# A minibinder against the loops of a Bacteroidota Rhs protein

A leucine flanked by two glycines marked this site on the type IV secretion protein Rhs from Bacteroidota. It sat in a loop among charged neighbours, facing the helices of a 93-residue minibinder. The structures and binding outcomes here were a computer model's predictions about the interface, not measurements.

Target sequence: MKYLPPIIIFLLLSSANLLAQKKKEVKQHKIKSSYTTVTENGKTINEDKSVFDAKGNEIEKTNYNKEGVLTSVVKFKYNGEGDAVEELEYDAKNSLKEKRVMKYNGLGEKTEELVYDKDDKLLKKHSYTYDGKGLKTERKTVDASGKIISVKKYGYEFK

Starting binder: SRERREALRLLYTAQYVLARAEAGDDDDDDDDDDPLSASEFARRFRHFLRKYGLEERGRPYLEGFDAARNPEETAEVLEEVIEFLEDLIEELQ

Predicted structure:
Amino acid sequence: MKYLPPIIIFLLLSSANLLAQKKKEVKQHKIKSSYTTVTENGKTINEDKSVFDAKGNEIEKTNYNKEGVLTSVVKFKYNGEGDAVEELEYDAKNSLKEKRVMKYNGLGEKTEELVYDKDDKLLKKHSYTYDGKGLKTERKTVDASGKIISVKKYGYEFK
Amino acid sequence: SRERREALRLLYTAQYVLARAEAGDDDDDDDDDDPLSASEFARRFRHFLRKYGLEERGRPYLEGFDAARNPEETAEVLEEVIEFLEDLIEELQ
Repeated sequence: MKYLPPIIIFLLLSSANLLAQKKKEVKQHKIKSSYTTVTENGKTINEDKSVFDAKGNEIEKTNYNKEGVLTSVVKFKYNGEGDAVEELEYDAKNSLKEKRVMKYNGLGEKTEELVYDKDDKLLKKHSYTYDGKGLKTERKTVDASGKIISVKKYGYEFK
Repeated sequence: SRERREALRLLYTAQYVLARAEAGDDDDDDDDDDPLSASEFARRFRHFLRKYGLEERGRPYLEGFDAARNPEETAEVLEEVIEFLEDLIEELQ
């Protein structure tokens, strides 16, 4: 058989539109997995591949480079509200590279992201603040000792 | 009330996301550069509906987000959510 799997194939879409369409179709058709390809100069290569749980959440994503070679696999865990609470990134040899743990407040806003190395050693922590209207105002990043590495601030102008 | 204040918060953020979608800049990625994506808004809206027992009333809007195929359809759902929140805010006085 010379066809791609029956799972949804996204062609010639921007990356933002492709991700949005992927999430929508997964929920509506109870899709377990999907993949994308790109064709250049008559050569077709893999771009990514995803696996989903019964709720439509992406639980695994496989990334490929421009030559179609697998570069990483990211695995996700979710809380009961559908928020991603853990990411595990593996390299092409299936060795853990990084773990991220995400925390949320009662409004569903991400308040912390903790970054660990392969040996479960904390590398850094991001903390997020929001204004009274729910827009992000600051990301503060500290290292494992609590030393501030960076502060990113977000500003808004509205008409 | 607390419920009313949280509905106002969502109204404000829905208006922000709508303005982005109408400008054609509807990025659904995790947003180091973006304060709030449409999918993040939908998750916060779901949290609110569950917290205050509004799942039945809110179901059409959550389904609308799931069915939206492009930024224009997302904007249409956000317009409906804005109307829902305005009505709810009036109810809560």

That leucine, target L107, met binder E6 and R9 from helix 1 and H47 from helix 2. An aspartate-rich loop between those helices reached target K136, R139 and K152. In each trial, a script changed the best binder so far, called the parent.

## Helix 2 and the acidic loop

Trial 1 combined E6->N, D31->S and R44->E. E6 had rested on target L107, the D31 backbone had hydrogen-bonded to target K136, and R44 had paired with target E109 while bonding to the G134 backbone. The changes badly hurt predicted binding, leaving no reliable pose. A glutamate facing target E109 would plausibly be repelled, though the other changes may have contributed.

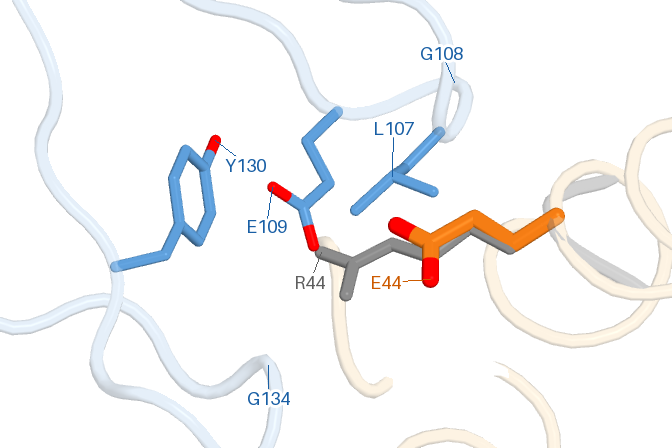
R44->E laid onto the parent's pose, with the old side chain gray, the new one orange, and target residues including E109 and G134 blue. These views use one predicted model apiece and draw its polar contacts as dashes; the text counts only contacts that most of the models share.

Trial 2 made D32->S, D66->T and A68->F. D32 had formed a salt bridge with target R139, and D66 in helix 3 one with target K27, while loop residue A68 had no stable partner. Under these changes, predicted affinity hardly moved. Both bridges disappeared, but the binder shifted and its D33 took up target R139, which may have compensated. The parent was kept.

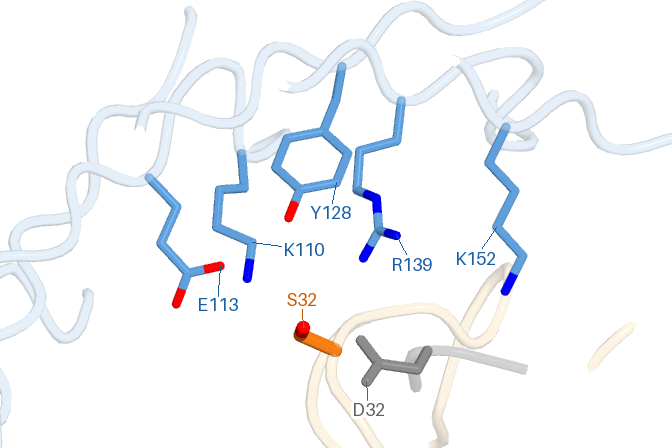
D32->S near target K110, R139 and K152.

Trial 3 paired R44->F, at the arginine facing target E109, with E73->R in helix 4, which had no lasting contact. The variant looked like a worse binder than the parent in the prediction, and it could not be placed with confidence. As with glutamate, losing arginine's charge and hydrogen-bond donors was a likely cause.

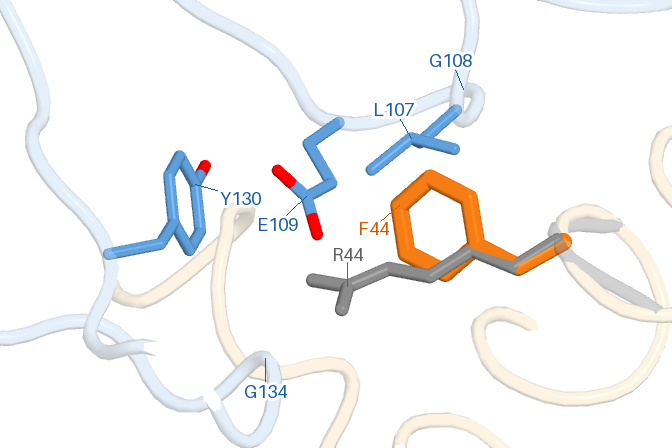
R44->F laid onto the parent's pose, near target G108, E109 and G134.

Trial 4 brought D28->L and R43->I. Loop residue D28 had no regular partner, and R43 in helix 2 only grazed target D83. The pair did severe harm to modelled binding, and no dependable pose emerged. The parent's sparse contacts there did not explain so large a loss.

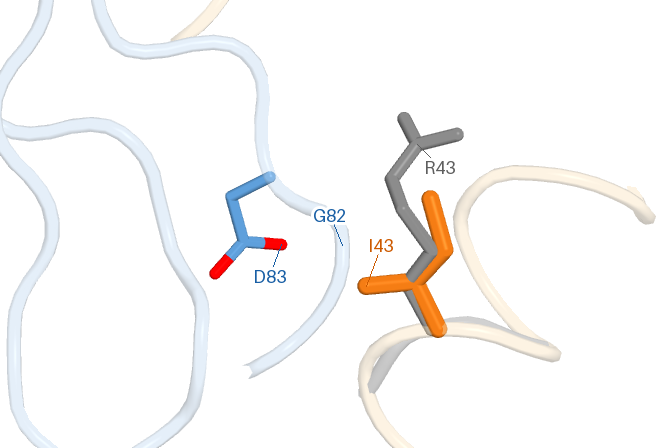
R43->I laid onto the parent's pose, beside target G82 and D83.

## The arginines of helices 1 and 2

Trial 5 made R9->E, D26->S and D66->Y. R9 had lain against target L107, K133 and G134, paired with E109, and bonded to the backbones of D131 and G132. Binder D26 had no firm contact, and D66 had bridged to target K27. Under these changes, computed affinity fell steeply, with no credible pose. Reversing the charge beside target E109 was the most obvious suspect.

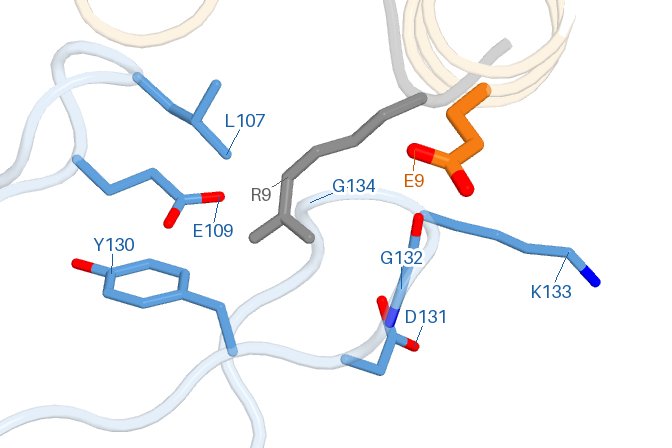
R9->E among target L107, E109, D131 and G132.

Trial 6 replaced the same arginine through R9->W, repeated D66->Y, and added D28->I at an unengaged loop position. This variant looked like a far weaker predicted binder than the parent, and its placement was uncertain. Bulk probably could not replace a guanidinium group serving both a carboxylate and backbone carbonyls. Both R9 variants also carried D66->Y, however, so the blame could not be separated.

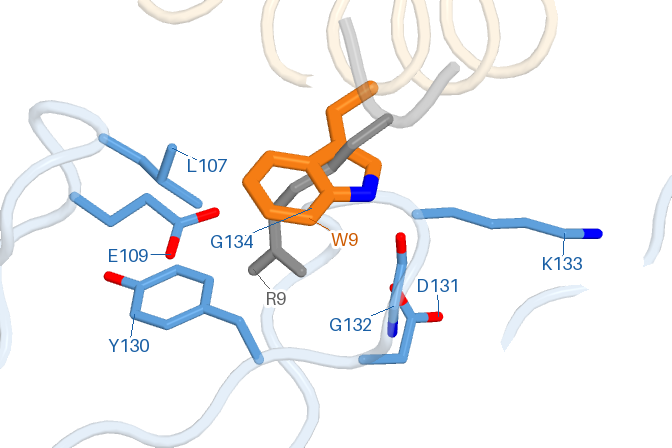
R9->W among target L107, E109, K133 and G134.

Trial 7 joined D26->E, at a loop position without a stable partner, to R43->L, at the arginine brushing target D83. It greatly damaged predicted binding and gave no trustworthy pose. Since D26->E was conservative, and isoleucine at 43 had also accompanied a collapse, I suspected that R43 mattered more than its starting contacts showed.

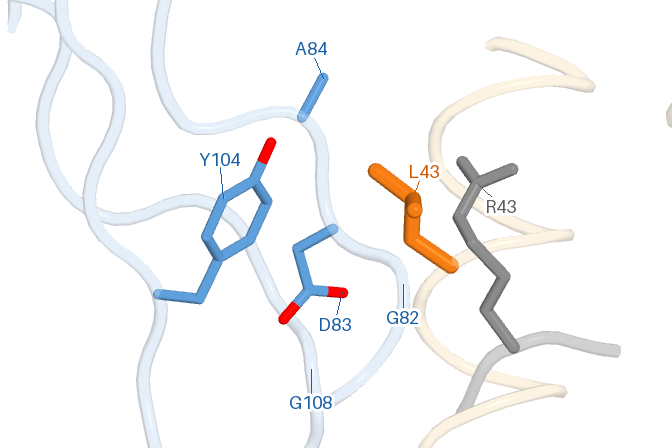
R43->L near target D83, Y104 and G108.

## Around target K133 and L135

Trial 8 made T13->S, E40->D and A75->I. T13 in helix 1 had leaned on target G134 and L135, whereas E40 in helix 2 and A75 in helix 4 had no persistent contacts. Under these changes, predicted affinity rose, and the variant became the parent. In a shifted pose, S13 hydrogen-bonded to the target K133 backbone, and binder R43 to that of target G108. A smaller hydroxyl side chain may have suited the target loop better, though no change was isolated.

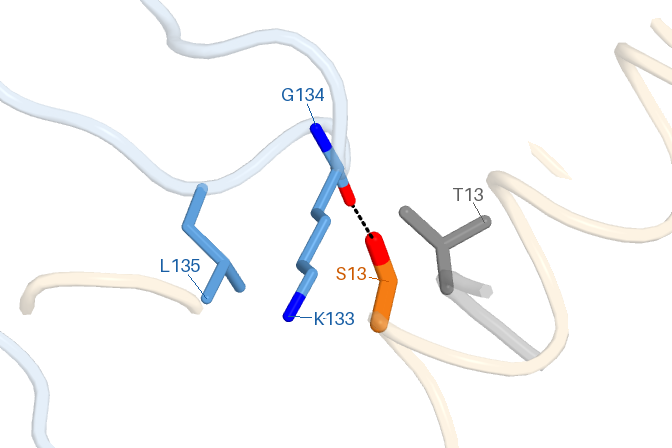
T13->S beside target K133, G134 and L135.

Trial 9 tried Y12->W and D66->N. Y12 had rested against target K133, and D66 by now had no steady partner. The variant looked like neither a better nor a worse predicted binder, so the parent stayed. W12 still lay on target K133, and N66 just brushed target G56. Either ring could apparently cover the lysine's aliphatic stem.

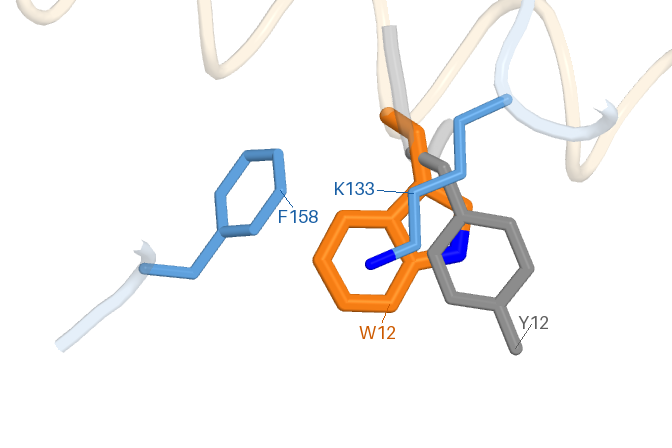
Y12->W with target K133 and F158.

Trial 10 involved D28->S in the loop and T74->R in helix 4, neither position engaging the target. The pair left modelled binding essentially unchanged and was not kept. Neither new side chain found a partner, which probably explained the indifference.

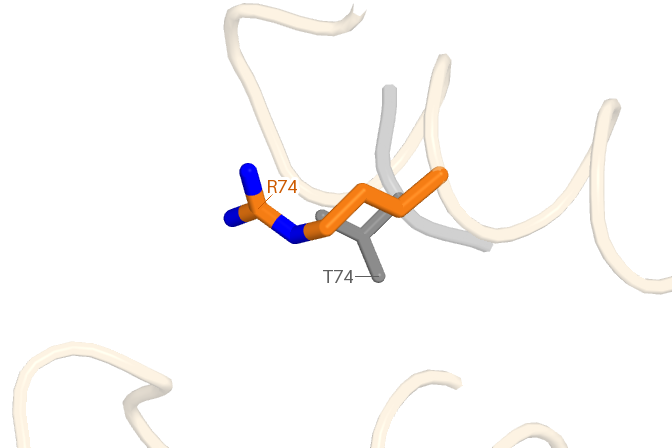
T74->R, with no target residue close enough to be drawn.

Trial 11 made L36->V and F41->V. Loop residue L36 had skimmed target G134 and L135, while F41 in helix 2 had no sustained contact. With the two valines, computed affinity moved upward, and both were carried forward. V36 settled on target L135, and binder P35 gained a backbone-to-backbone hydrogen bond with target K136 while losing its packing on target Y154. The shorter side chain may have let the backbones approach, although V41 could have helped indirectly.

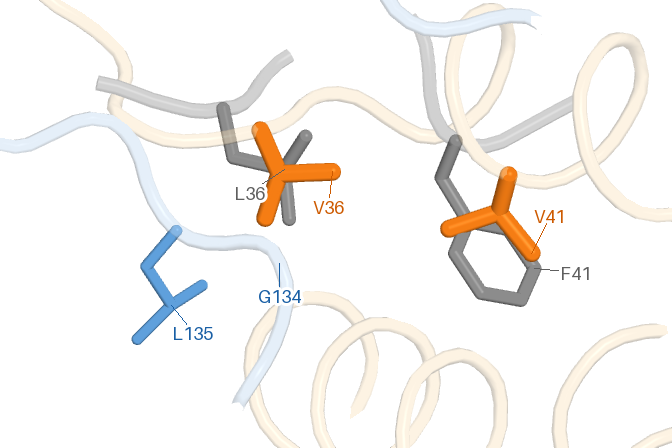
L36->V and F41->V, with target G134 and L135.

Trial 12 combined P35->A, R46->E and E73->D. Besides its backbone bond, P35 had touched target L135 and Y156. R46 in helix 2 had paired with target D83 and bonded to the E81 and G82 backbones, while binder E73 was unengaged. The variant looked like a much poorer predicted binder than the parent, with no convincing pose. Repulsion at the target's acidic loop, loss of proline's rigidity and packing, or both could have been responsible.

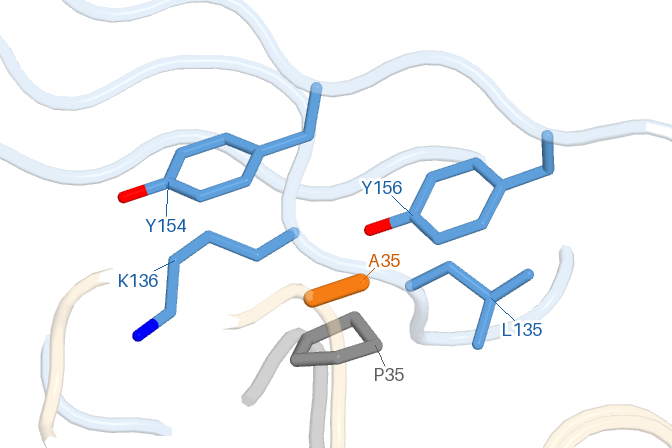
P35->A near target L135, K136, Y154 and Y156.

Trial 13 brought Y12->F, S13->N and R69->N. Y12 had lain on target K133, S13 had bonded to its backbone, and loop residue R69 had no fixed partner. The set made no real difference to predicted binding, and the parent remained. N13 preserved the hydrogen bond. F12 added packing on target L135 and F158, perhaps offset by binder Y16 leaving target L135 and Y156.

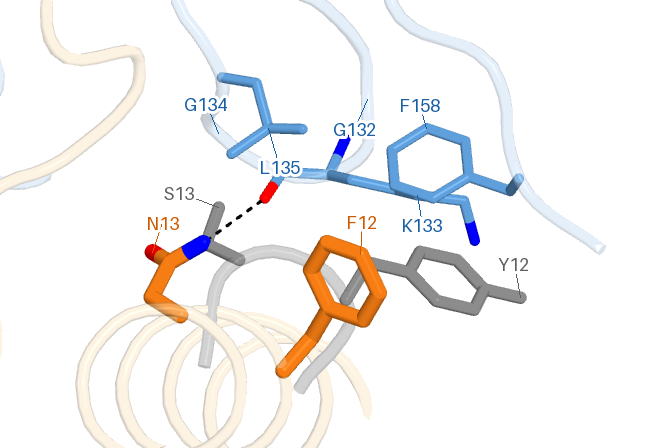
S13->N and Y12->F, with target K133, L135 and F158.

## The charged flanks and the helical face

Trial 14 made D32->E and E73->D. D32 had paired with target R139 and used its backbone to bond to target Y154, whereas E73 had no consistent contact. Under these changes, expected affinity held about level, and neither was retained. E32 kept the salt bridge and made a backbone bond to target K136, but lay close to target E113. That like charge may have cancelled any benefit of the longer reach.

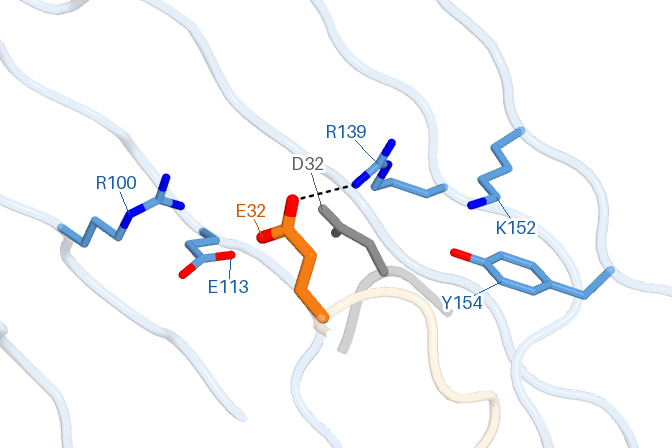
D32->E among target E113, R139, K152 and Y154.

Trial 15 introduced R43->K and H47->K. R43 now lay against target D83 and Y104 and bonded to the G108 backbone. H47 nestled among target E81, D83, L107 and G108, with a hydrogen bond to D83. The variant looked like a far worse binder than the parent in the model. The pose shifted, K43 held no stable contact, and binder R46 lost its bond to target G82, although K47 paired with target D83. Positive charge alone seemed insufficient without the flat shapes and hydrogen-bond geometry of the original side chains.

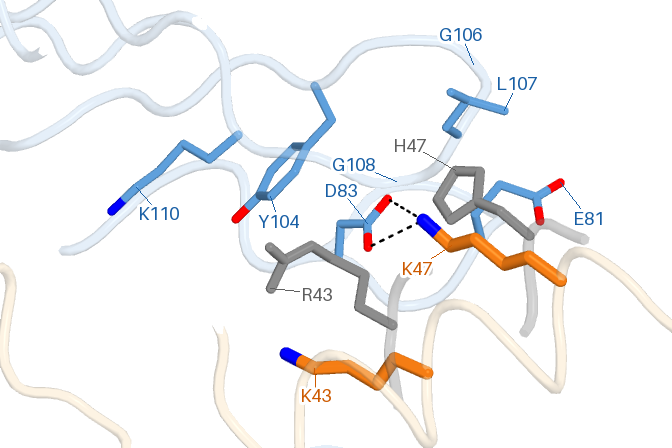
H47->K and R43->K, facing target D83, Y104, L107 and G108.

Trial 16 took up E6->Y and S13->I, where E6 had touched target L107 and S13 had bonded to the target K133 backbone. The pair hurt predicted binding. Y6 kept its packing and added a bond to the target L107 backbone. I13 pressed on target G134 and L135 without serine's hydrogen bond, and binder P35 lost its bond to target K136. Like the original threonine, a beta-branched residue at 13 may have fitted this loop less well than serine or asparagine.

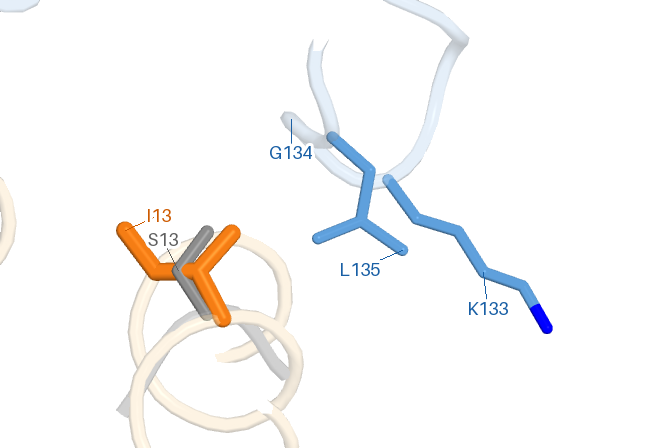
S13->I beside target K133, G134 and L135.

Trial 17 made F45->L in helix 2 and T74->R in helix 4, at positions lacking regular target contacts. Under these changes, modelled affinity climbed, and the variant became the parent. Neither new residue engaged the target, but binder D32 gained a salt bridge with target K136, while P35 left target Y156. T74->R had been part of a neutral pair in trial 10, hinting at repacking around L45, but the contacts did not settle the cause.

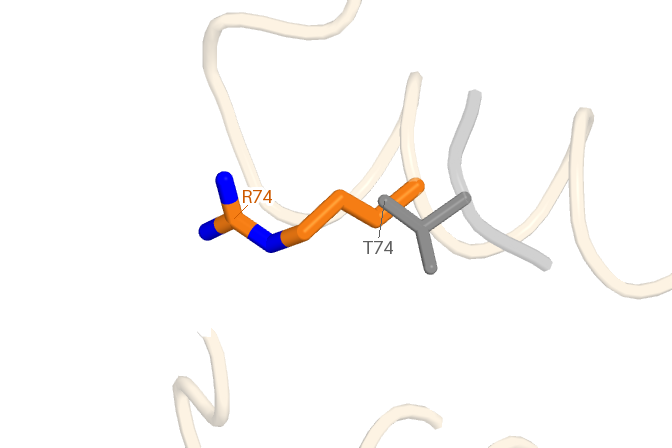
T74->R, with no target residue near enough to be shown.

Trial 18 combined D33->Y, at the loop residue paired with target K152, and E63->W, at an unengaged position in helix 3. The variant looked like a weaker predicted binder than the parent. Y33 scarcely reached target K152, and W63 found no lasting partner. Binder D32 also lost contacts with target Y128 and Y154. Loosening the acidic loop probably outweighed the contacts that binder P35 and R44 regained.

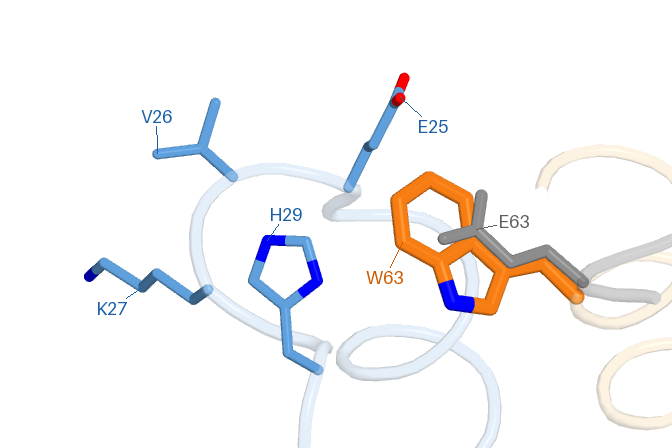
E63->W near target E25, V26, K27 and H29.

## The whole interface

The best design came from trial 17 and was predicted to bind far better than the start, with a confidently modelled interface. It carried T13->S, L36->V, E40->D, F41->V, F45->L, T74->R and A75->I.

Final binder: SRERREALRLLYSAQYVLARAEAGDDDDDDDDDDPVSASDVARRLRHFLRKYGLEERGRPYLEGFDAARNPEERIEVLEEVIEFLEDLIEELQ

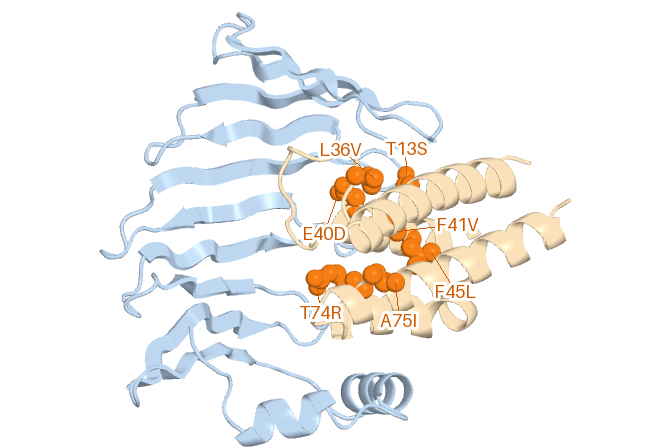
The final complex, with the target pale blue, the binder pale orange, and side chains that differ from the start as orange spheres.

The predictions favored a binder that surrounded target L107 and offered hydrogen bonds to the neighbouring loop backbones. That meant arginines at binder positions 9 and 44, facing target E109 and the loop around G134. It also meant R43, R46 and H47 near target D83, with binder R50, never varied, pairing with target E81.

Near target K133 and L135, they favored an aromatic ring at binder position 12, a small polar residue such as serine or asparagine at 13, and proline and valine at 35 and 36. The basic patch of target K136, R139 and K152 suited aspartates at binder positions 32 and 33, although losing D32 was tolerated when D33 stepped in.

The changes to avoid were acidic replacements at 9, 44 and 46, hydrophobic ones at 9, 13, 33, 43 and 44, and lysines at 43 and 47 together. Because every trial combined changes, each of these preferences remained an inference.